Scientist: This site on secreted esterase A from Corynebacterium mixes aromatic rings with acidic and basic side chains. How does a minibinder cover the rings while accommodating the charges?

The target is: MRALARIAALTAAAIVTVTSATAAPASAQPGGNVVVFGDSFASNPDQYRDTALKFFNRWGSSTSSTRISQSTRSQAGCLQGPNNWPSQLDARTHSPVADWSCTGHRSKDLPGHVDHAIRAGALNRHTRAVTFAVGINDQWRPFIDGESADPQHIRARYFQNIKDAAAKVRAVAPDAHIIIPGLLPVTGGGQFCLINVVPNAPLGVPAPRVAEWEQRAQNDQREAARLIGATFVDIRALSTGHSTCAKDADRWVAGIIDTTTPGYNMVLHPSNAGSAFVADQVAQAL

The starting binder is: MRDRRDRRDDRREYERKRRFAILNVKLTLLRIDLIKRIHKLTPKERKKYEEEEKFAKELLKELEK

Structure prediction before any mutation:
Amino acid sequence: MRALARIAALTAAAIVTVTSATAAPASAQPGGNVVVFGDSFASNPDQYRDTALKFFNRWGSSTSSTRISQSTRSQAGCLQGPNNWPSQLDARTHSPVADWSCTGHRSKDLPGHVDHAIRAGALNRHTRAVTFAVGINDQWRPFIDGESADPQHIRARYFQNIKDAAAKVRAVAPDAHIIIPGLLPVTGGGQFCLINVVPNAPLGVPAPRVAEWEQRAQNDQREAARLIGATFVDIRALSTGHSTCAKDADRWVAGIIDTTTPGYNMVLHPSNAGSAFVADQVAQAL
Amino acid sequence: MRDRRDRRDDRREYERKRRFAILNVKLTLLRIDLIKRIHKLTPKERKKYEEEEKFAKELLKELEK
């Protein structure tokens, strides 16, 4: 068997085009998509499915990987759970939402992940908005990964990574609105309520270090948004009273041993109601 | 042949990640068991948890191979 014949293509055309029309201001692209970059608070997969999928993707079979997925895998290569805030945003807007959120992502993952979304065509000249929903992992991951955990060094790396990611977005989609949504609160009043088994009786411990990480992440997100001319959405301030220590109906972040928070996928991560709130706030900022 | 230290490190990472996946499945099964024992469930809610429990048990068997 010989495959001698190939059809030669004349040229690879550049995709970059400039429209010449006397259209509305270049910042208005209401029909374009929204690309969500974010961490586990956005992707919010079922915890046991996410950990098993990562194992089977590396050492297992594609059949097991297919069975684990709760939805069509995104082009990002990350598992995303049902009712996460990107999917709830999609239900709230006429713009298609491309979910590029991944568990464990922090600011240093953004520039490369933006490049990946561009290569995949998900982020393109018609994109109307992009989110950079990362920051909390920047605060604690350095202790594990052998990087400096000095707050000033964490902040400096966060700023540089956000600037790099924004530059890549703007090179492709110069009119895209960039949004930095904050984090739903894990701590409330300095308490972290790990055990939520008794109805409306959260059980917690003082966690001033976790509260400090939340405050620093929010401060760095706010300043990064200012530095790049993006919109900061102060989810933490807007969700006061909805931490792991809230009563069941008001709890937007699940505990670790938790049978009372309605509709959540992953411990220490948003409930369906918490994801709905973030989706509402991001929709208002589009 | 590859360095024996490299193969031992790969095997340790495999076992660590496998045990972590197993732990997360077992914690999910514990959570479902607690929910079924502690809370009154509607028939729809019970069906949902029983389906999830069935899938989690199947996944555990695969991980424990």

Colleague: We have only predictions to go on. No binder here has been made or tested, and all structures and outcomes are computed. Each mutant is built on and compared with the best binder so far, the reference.

Scientist: Binder Glu52 lies against target Tyr48, near the similarly charged Asp46. Is p.Glu52Phe likely to harm binding?

Colleague: Yes, the predicted harm is large. The mutant cannot be placed reliably on the target, so its contacts offer no explanation.

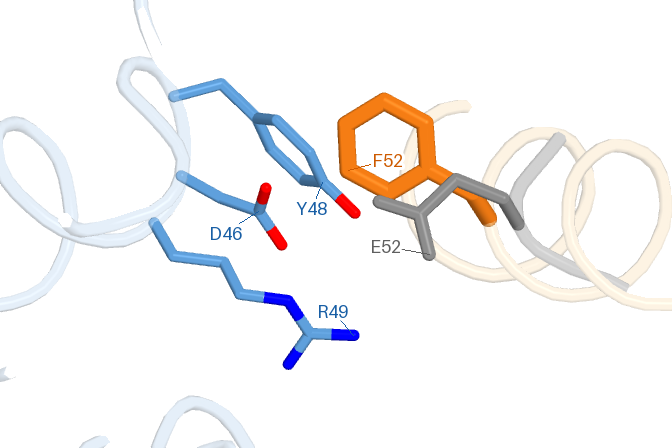
Replacement p.Glu52Phe is overlaid on the reference pose near target Asp46, Tyr48 and Arg49, with the old side chain gray, the new orange and the target blue. These views use one predicted model apiece and draw its polar contacts as dashes; the discussion ignores those that don't recur across predictions.

Scientist: Binder Thr28 and Glu52 touch target Tyr48, and binder Phe55 spans target Tyr48, Arg49 and Arg67. Quick check on p.Thr28Leu, p.Glu52Arg and p.Phe55Trp: gain, loss, or wash?

Colleague: A large predicted loss. Arg52 pairs with target Asp46, but Trp55 trades target Arg67 for Ile68, and binder Asn24 and Val25 leave target Tyr48. Disturbed packing may outweigh the new salt bridge.

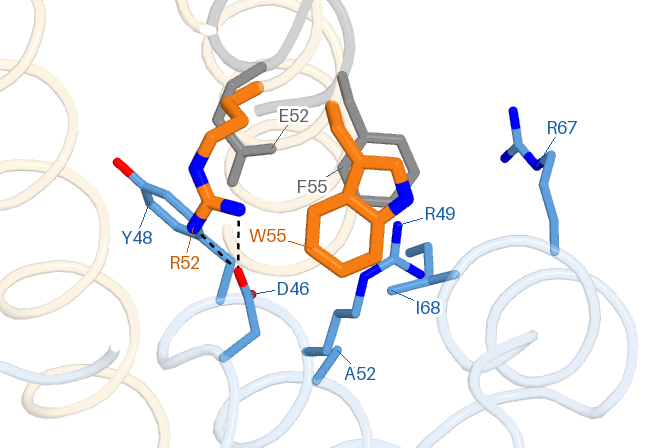
Replacements p.Phe55Trp and p.Glu52Arg appear with target Asp46, Tyr48, Arg49, Arg67 and Ile68.

Scientist: Does changing that same ring alone, with p.Phe55Leu, raise, lower, or preserve binding?

Colleague: It lowers predicted binding. Leucine keeps target Tyr48 but loses Arg49 and Arg67, perhaps because it lacks the ring's reach.

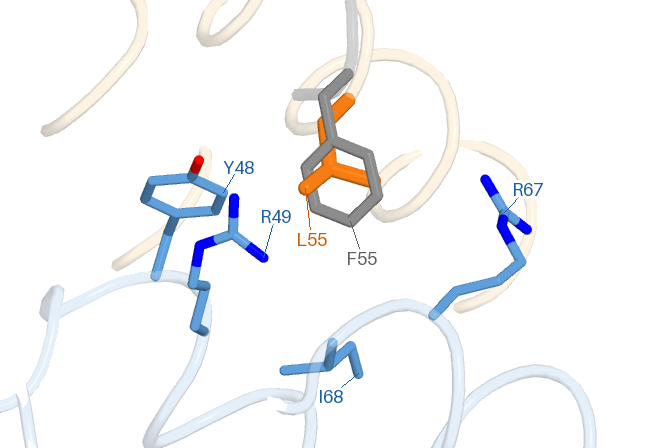
Replacement p.Phe55Leu appears with target Tyr48, Arg49, Arg67 and Ile68.

Scientist: Thr28, in the binder's first helix, rests on target Tyr48. Is p.Thr28Lys likely to hurt?

Colleague: No, it is predicted to help, and this mutant becomes the reference. Lys28 keeps that contact and forms a salt bridge with target Asp46, while binder Arg31 gains a hydrogen bond to the backbone of target Tyr264. Lysine probably fits because its hydrocarbon stem covers the ring while its amine reaches the acid.

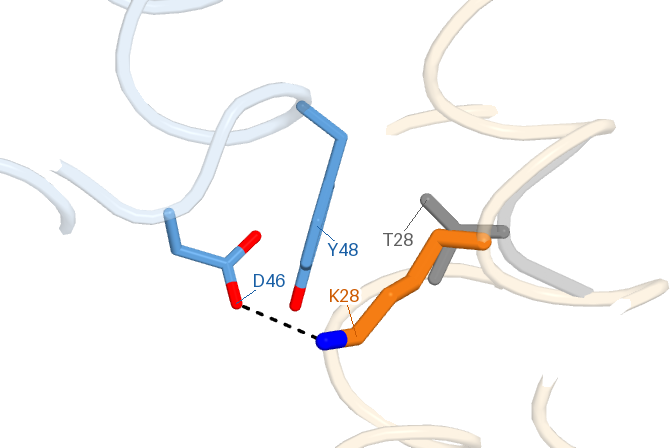
Replacement p.Thr28Lys appears with target Asp46 and Tyr48.

Scientist: Binder Lys17 touches target Trp59. Binder Glu52 now bonds with target Tyr48 and Arg49, and binder Glu58 pairs with target Arg67. Are p.Lys17Tyr, p.Glu52Phe and p.Glu58Lys a gain, loss, or wash?

Colleague: A large computed loss. Tyr17 stays on target Trp59, but Phe52 only grazes target Tyr48, and Lys58 faces the positive charge of target Arg67. The broken salt bridges plausibly contribute.

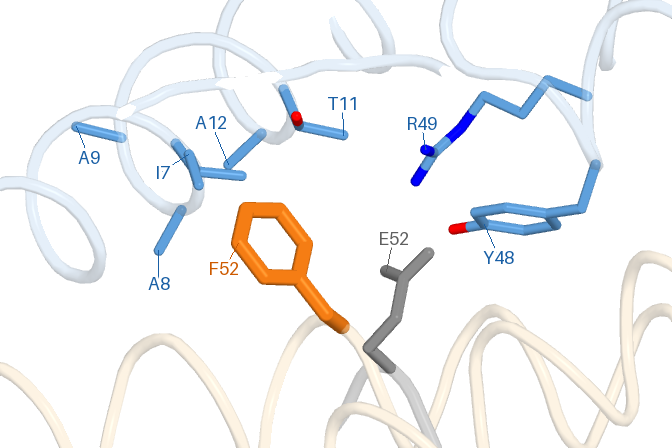
Replacement p.Glu52Phe appears with target residues including Tyr48 and Arg49.

Scientist: Binder Glu13 touches target Trp59, while binder Lys28 and Ala56 meet target Tyr48. What do p.Glu13Ile, p.Lys28Tyr and p.Ala56Ile do to binding?

Colleague: They lower it sharply in the prediction. Those packing partners remain, but the bridge to target Asp46 and the backbone bond to target Tyr264 disappear. Added bulk apparently cannot compensate, though no single replacement can be blamed.

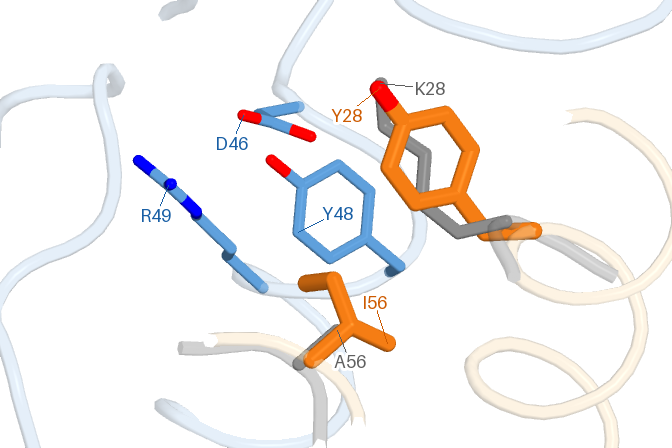
Replacements p.Lys28Tyr and p.Ala56Ile appear with target Asp46, Tyr48 and Arg49.

Scientist: Binder Glu13 meets target Trp59, binder Arg31 bonds to target Tyr264, and binder Ile38 has no regular partner. Are p.Glu13Phe, p.Arg31Tyr and p.Ile38Leu likely to be harmful?

Colleague: No, they are predicted to be neutral, so the reference stays. Phe13 covers target Arg58 and Trp59, Tyr31 meets target Asp258, Thr259 and Tyr264, and Leu38 makes only glancing contact. New packing may offset the lost hydrogen bond.

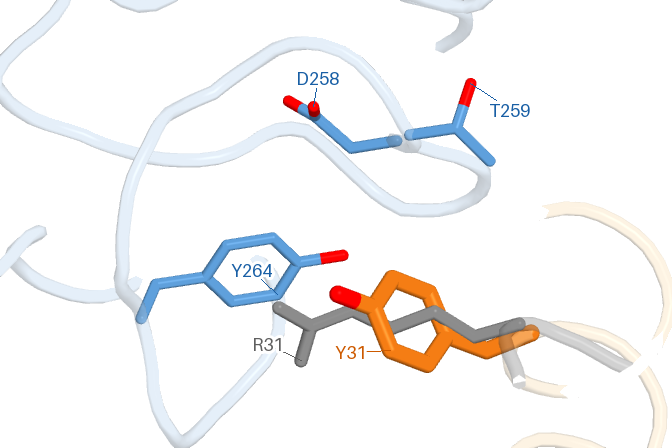
Replacement p.Arg31Tyr appears with target Asp258, Thr259 and Tyr264.

Scientist: Binder Leu27 has no lasting contact, Glu52 bonds with target Tyr48 and Arg49, and binder Leu59 sits among target Tyr48, Ala52 and Ile68. Gain, loss, or wash for p.Leu27Asp, p.Glu52Asp and p.Leu59Phe?

Colleague: A large modelled loss. Asp27 remains unengaged, Asp52 keeps its partners, and Phe59 adds target Arg49 and Phe56, yet binder Arg31 leaves target Tyr264. The larger ring might shift the binder, or the aspartates might weaken its helices.

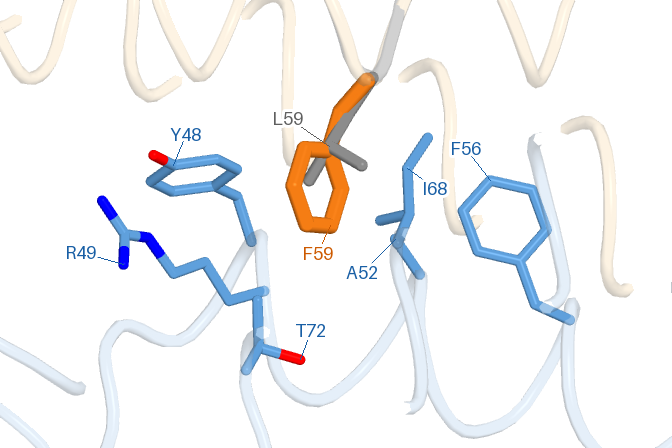
Replacement p.Leu59Phe appears near target Tyr48, Ala52, Phe56 and Ile68, with the old binder overlaid on the new pose.

Scientist: Glu45, in the binder's second helix, has no consistent target partner. Does p.Glu45Asp raise, lower, or preserve binding?

Colleague: It preserves predicted binding and is not kept. Asp45 is equally unengaged, which probably explains this, although binder His39 gains a hydrogen bond to target Thr259.

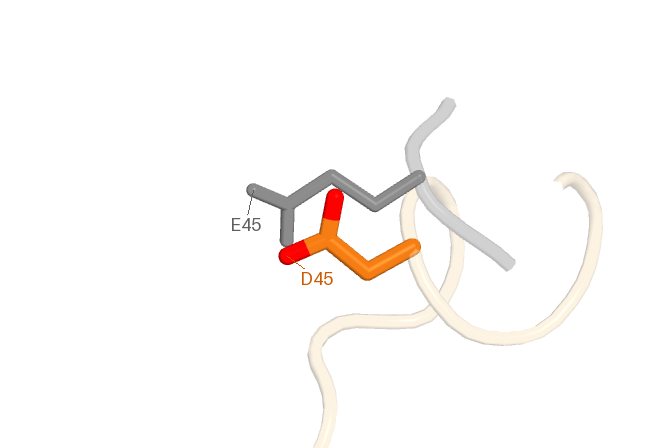
Replacement p.Glu45Asp appears with no target residue near enough to draw.

Scientist: Binder Lys17 touches target Trp59, while binder Phe55 and Leu59 share target Tyr48 and Ile68. Are p.Lys17Ser, p.Phe55Ala and p.Leu59Met likely to hurt?

Colleague: No, the expected effect is neutral, and the reference stands. Ala55 hardly reaches the target and the bridge to target Arg67 goes, but Ser17 hydrogen-bonds to target Trp59 and Met59 keeps leucine's partners. These companions may compensate for the missing ring.

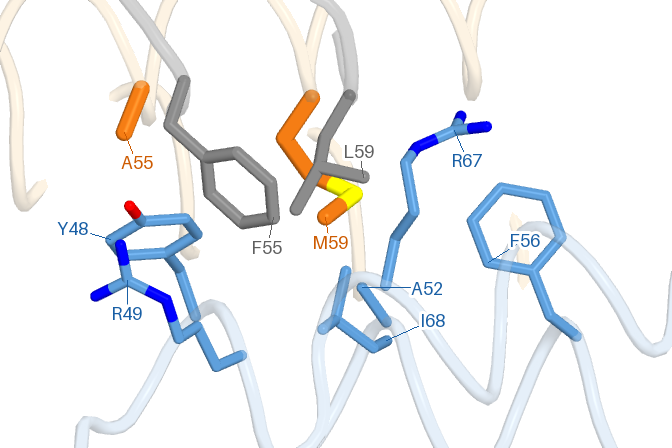
Replacements p.Leu59Met and p.Phe55Ala appear with target Tyr48, Arg49, Ala52, Arg67 and Ile68.

Scientist: Binder Asp10 forms a salt bridge with target Arg58. Quick check on p.Asp10Asn: gain, loss, or wash?

Colleague: A predicted wash, and it is not carried forward. Asn10 merely brushes target Arg58 and Trp59, suggesting that this bridge contributes little.

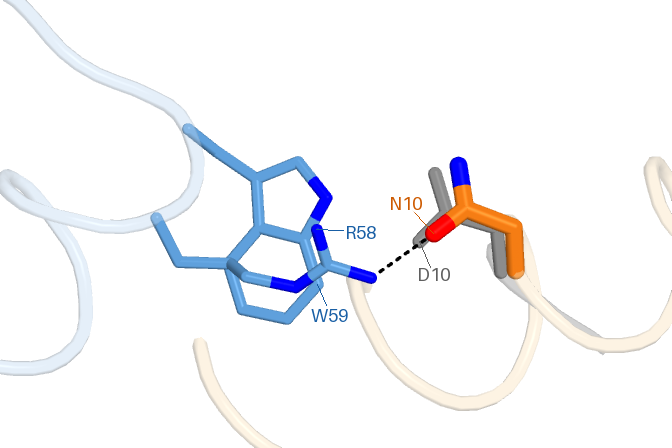
Replacement p.Asp10Asn appears with target Arg58 and Trp59.

Scientist: Binder Phe55 lies against target Tyr48, Arg49, Arg67 and Ile68. Does p.Phe55Ile raise, lower, or preserve binding?

Colleague: It lowers computed binding. Isoleucine retains only target Arg49. Losing the ring's broad coverage seems costly when nothing else is changed.

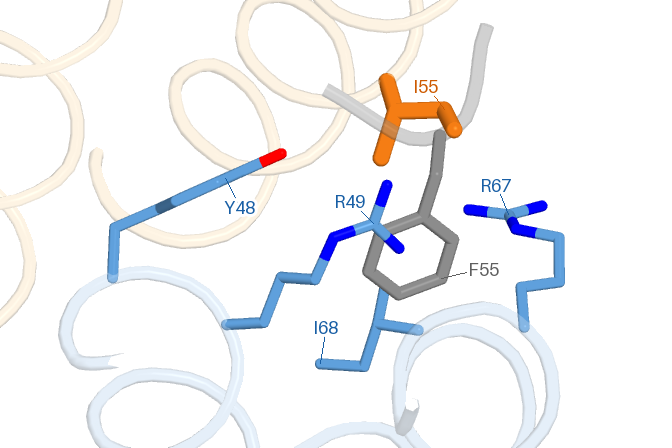
Replacement p.Phe55Ile appears with target Tyr48, Arg49, Arg67 and Ile68.

Scientist: Binder Lys17 rests on target Trp59, binder Glu45 is unengaged, and binder Leu59 meets target Tyr48, Ala52 and Ile68. Are p.Lys17Asp, p.Glu45Asp and p.Leu59Ile likely to be harmful?

Colleague: No, they are predicted to be beneficial, and all enter the reference. Asp17 touches target Phe55, pairs with target Arg58 and hydrogen-bonds to target Trp59. Ile59 lies against target Phe56 and Ile68. A carboxylate plausibly suits the neighbouring arginine and indole NH, but its contribution is not isolated.

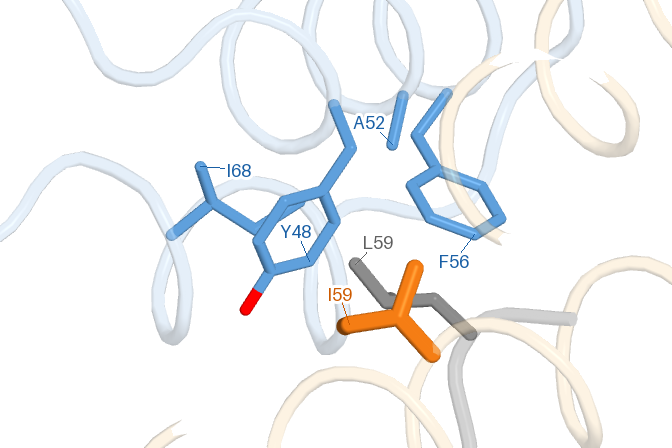
Replacement p.Leu59Ile appears with target Tyr48, Ala52, Phe56 and Ile68.

Scientist: Binder Glu13 now pairs with target Arg58, binder Arg31 bonds to target Tyr264, and binder Leu63 covers target Phe55 and Phe56. Gain, loss, or wash for p.Glu13Gln, p.Arg31Leu and p.Leu63Met?

Colleague: A modelled wash, leaving the reference unchanged. Gln13 touches target Arg58 and Trp59, Leu31 finds target Ile257, and Met63 keeps both rings. The lost polar bonds appear replaceable by packing.

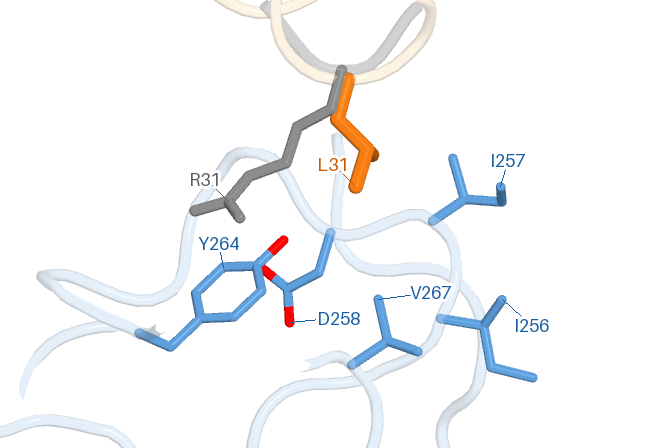
Replacement p.Arg31Leu appears with target Ile257, Asp258 and Tyr264.

Scientist: Binder Glu52 leans on and hydrogen-bonds to target Tyr48, and pairs with target Arg49. What does p.Glu52Asp alone do to binding?

Colleague: It is expected to preserve it, so glutamate stays. The shorter acid loses the packing but keeps both polar bonds, suggesting that those matter more.

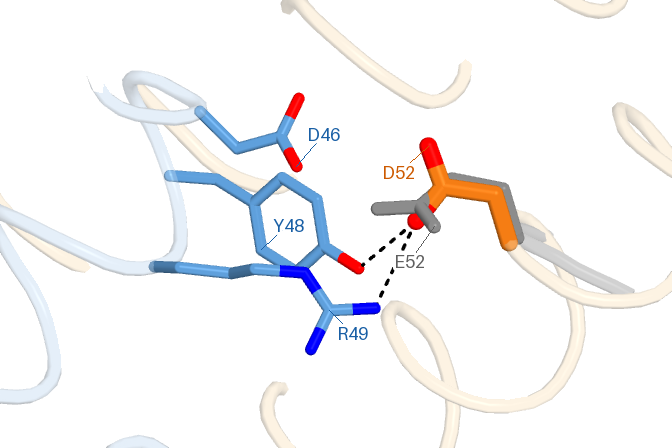
Replacement p.Glu52Asp appears with target Asp46, Tyr48 and Arg49.

Scientist: Binder Tyr14 covers target Phe55 and Trp59, binder Arg18 touches that same phenylalanine, and binder Arg31 holds target Tyr264. Gain, loss, or wash for p.Tyr14Asp, p.Arg18Tyr and p.Arg31Ile?

Colleague: A large predicted loss. Asp14 pairs with target Arg58 and Tyr18 keeps target Phe55, but Ile31 only skims the surface around target Tyr264. Binder Asp17 also loses target Phe55 and Trp59. Uncovering this aromatic patch may be the main cost.

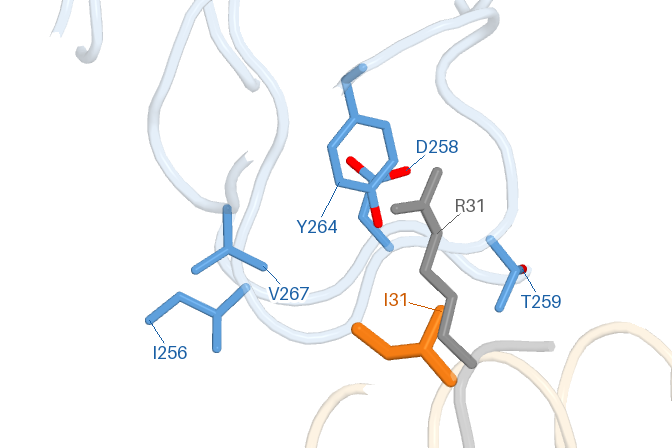
Replacement p.Arg31Ile appears with target Ile256, Asp258, Thr259, Tyr264 and Val267.

Scientist: Which design comes out best overall?

Colleague: The one carrying p.Lys17Asp, p.Thr28Lys, p.Glu45Asp and p.Leu59Ile. Its predicted binding is far better than the starting binder's, and its interface is modelled with confidence.

Its sequence is: MRDRRDRRDDRREYERDRRFAILNVKLKLLRIDLIKRIHKLTPKDRKKYEEEEKFAKEILKELEK

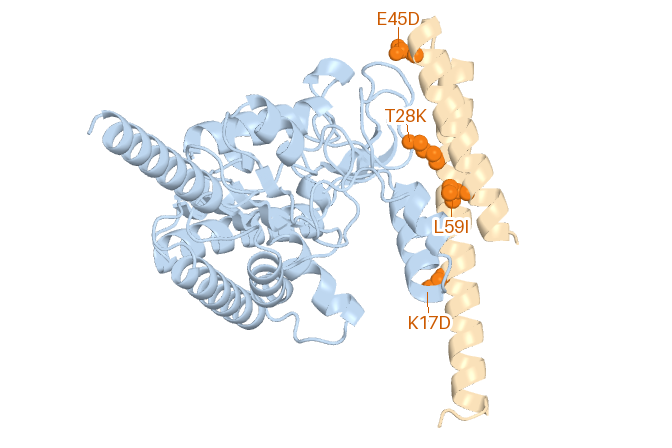
The final complex shows the target in pale blue and the binder in pale orange, with side chains changed from the start as orange spheres.

Scientist: So what does this target want from a binder?

Colleague: The predictions favor surrounding target Tyr48 with packing and matched charges. That means lysine at binder position 28 for target Asp46, the only gain traced to a single replacement, and either acid at binder position 52 for target Tyr48 and Arg49. Phenylalanine at binder position 55 and an aliphatic side chain at 59 extend the cover toward target Ile68, while binder Glu58 meets target Arg67.

Around target Phe55, Arg58 and Trp59, they favor an aromatic residue at binder position 14 and a small hydrogen-bond acceptor such as aspartate at 17, though that evidence comes from combined replacements. Binder positions 10 and 45 tolerate conservative changes, and 13 and 31 show some latitude.

They disfavor removing the acid at binder position 52, despite nearby target Asp46, and putting leucine or isoleucine at binder position 55. They also caution against adding bulk or a salt bridge at the expense of existing contacts with the target's rings.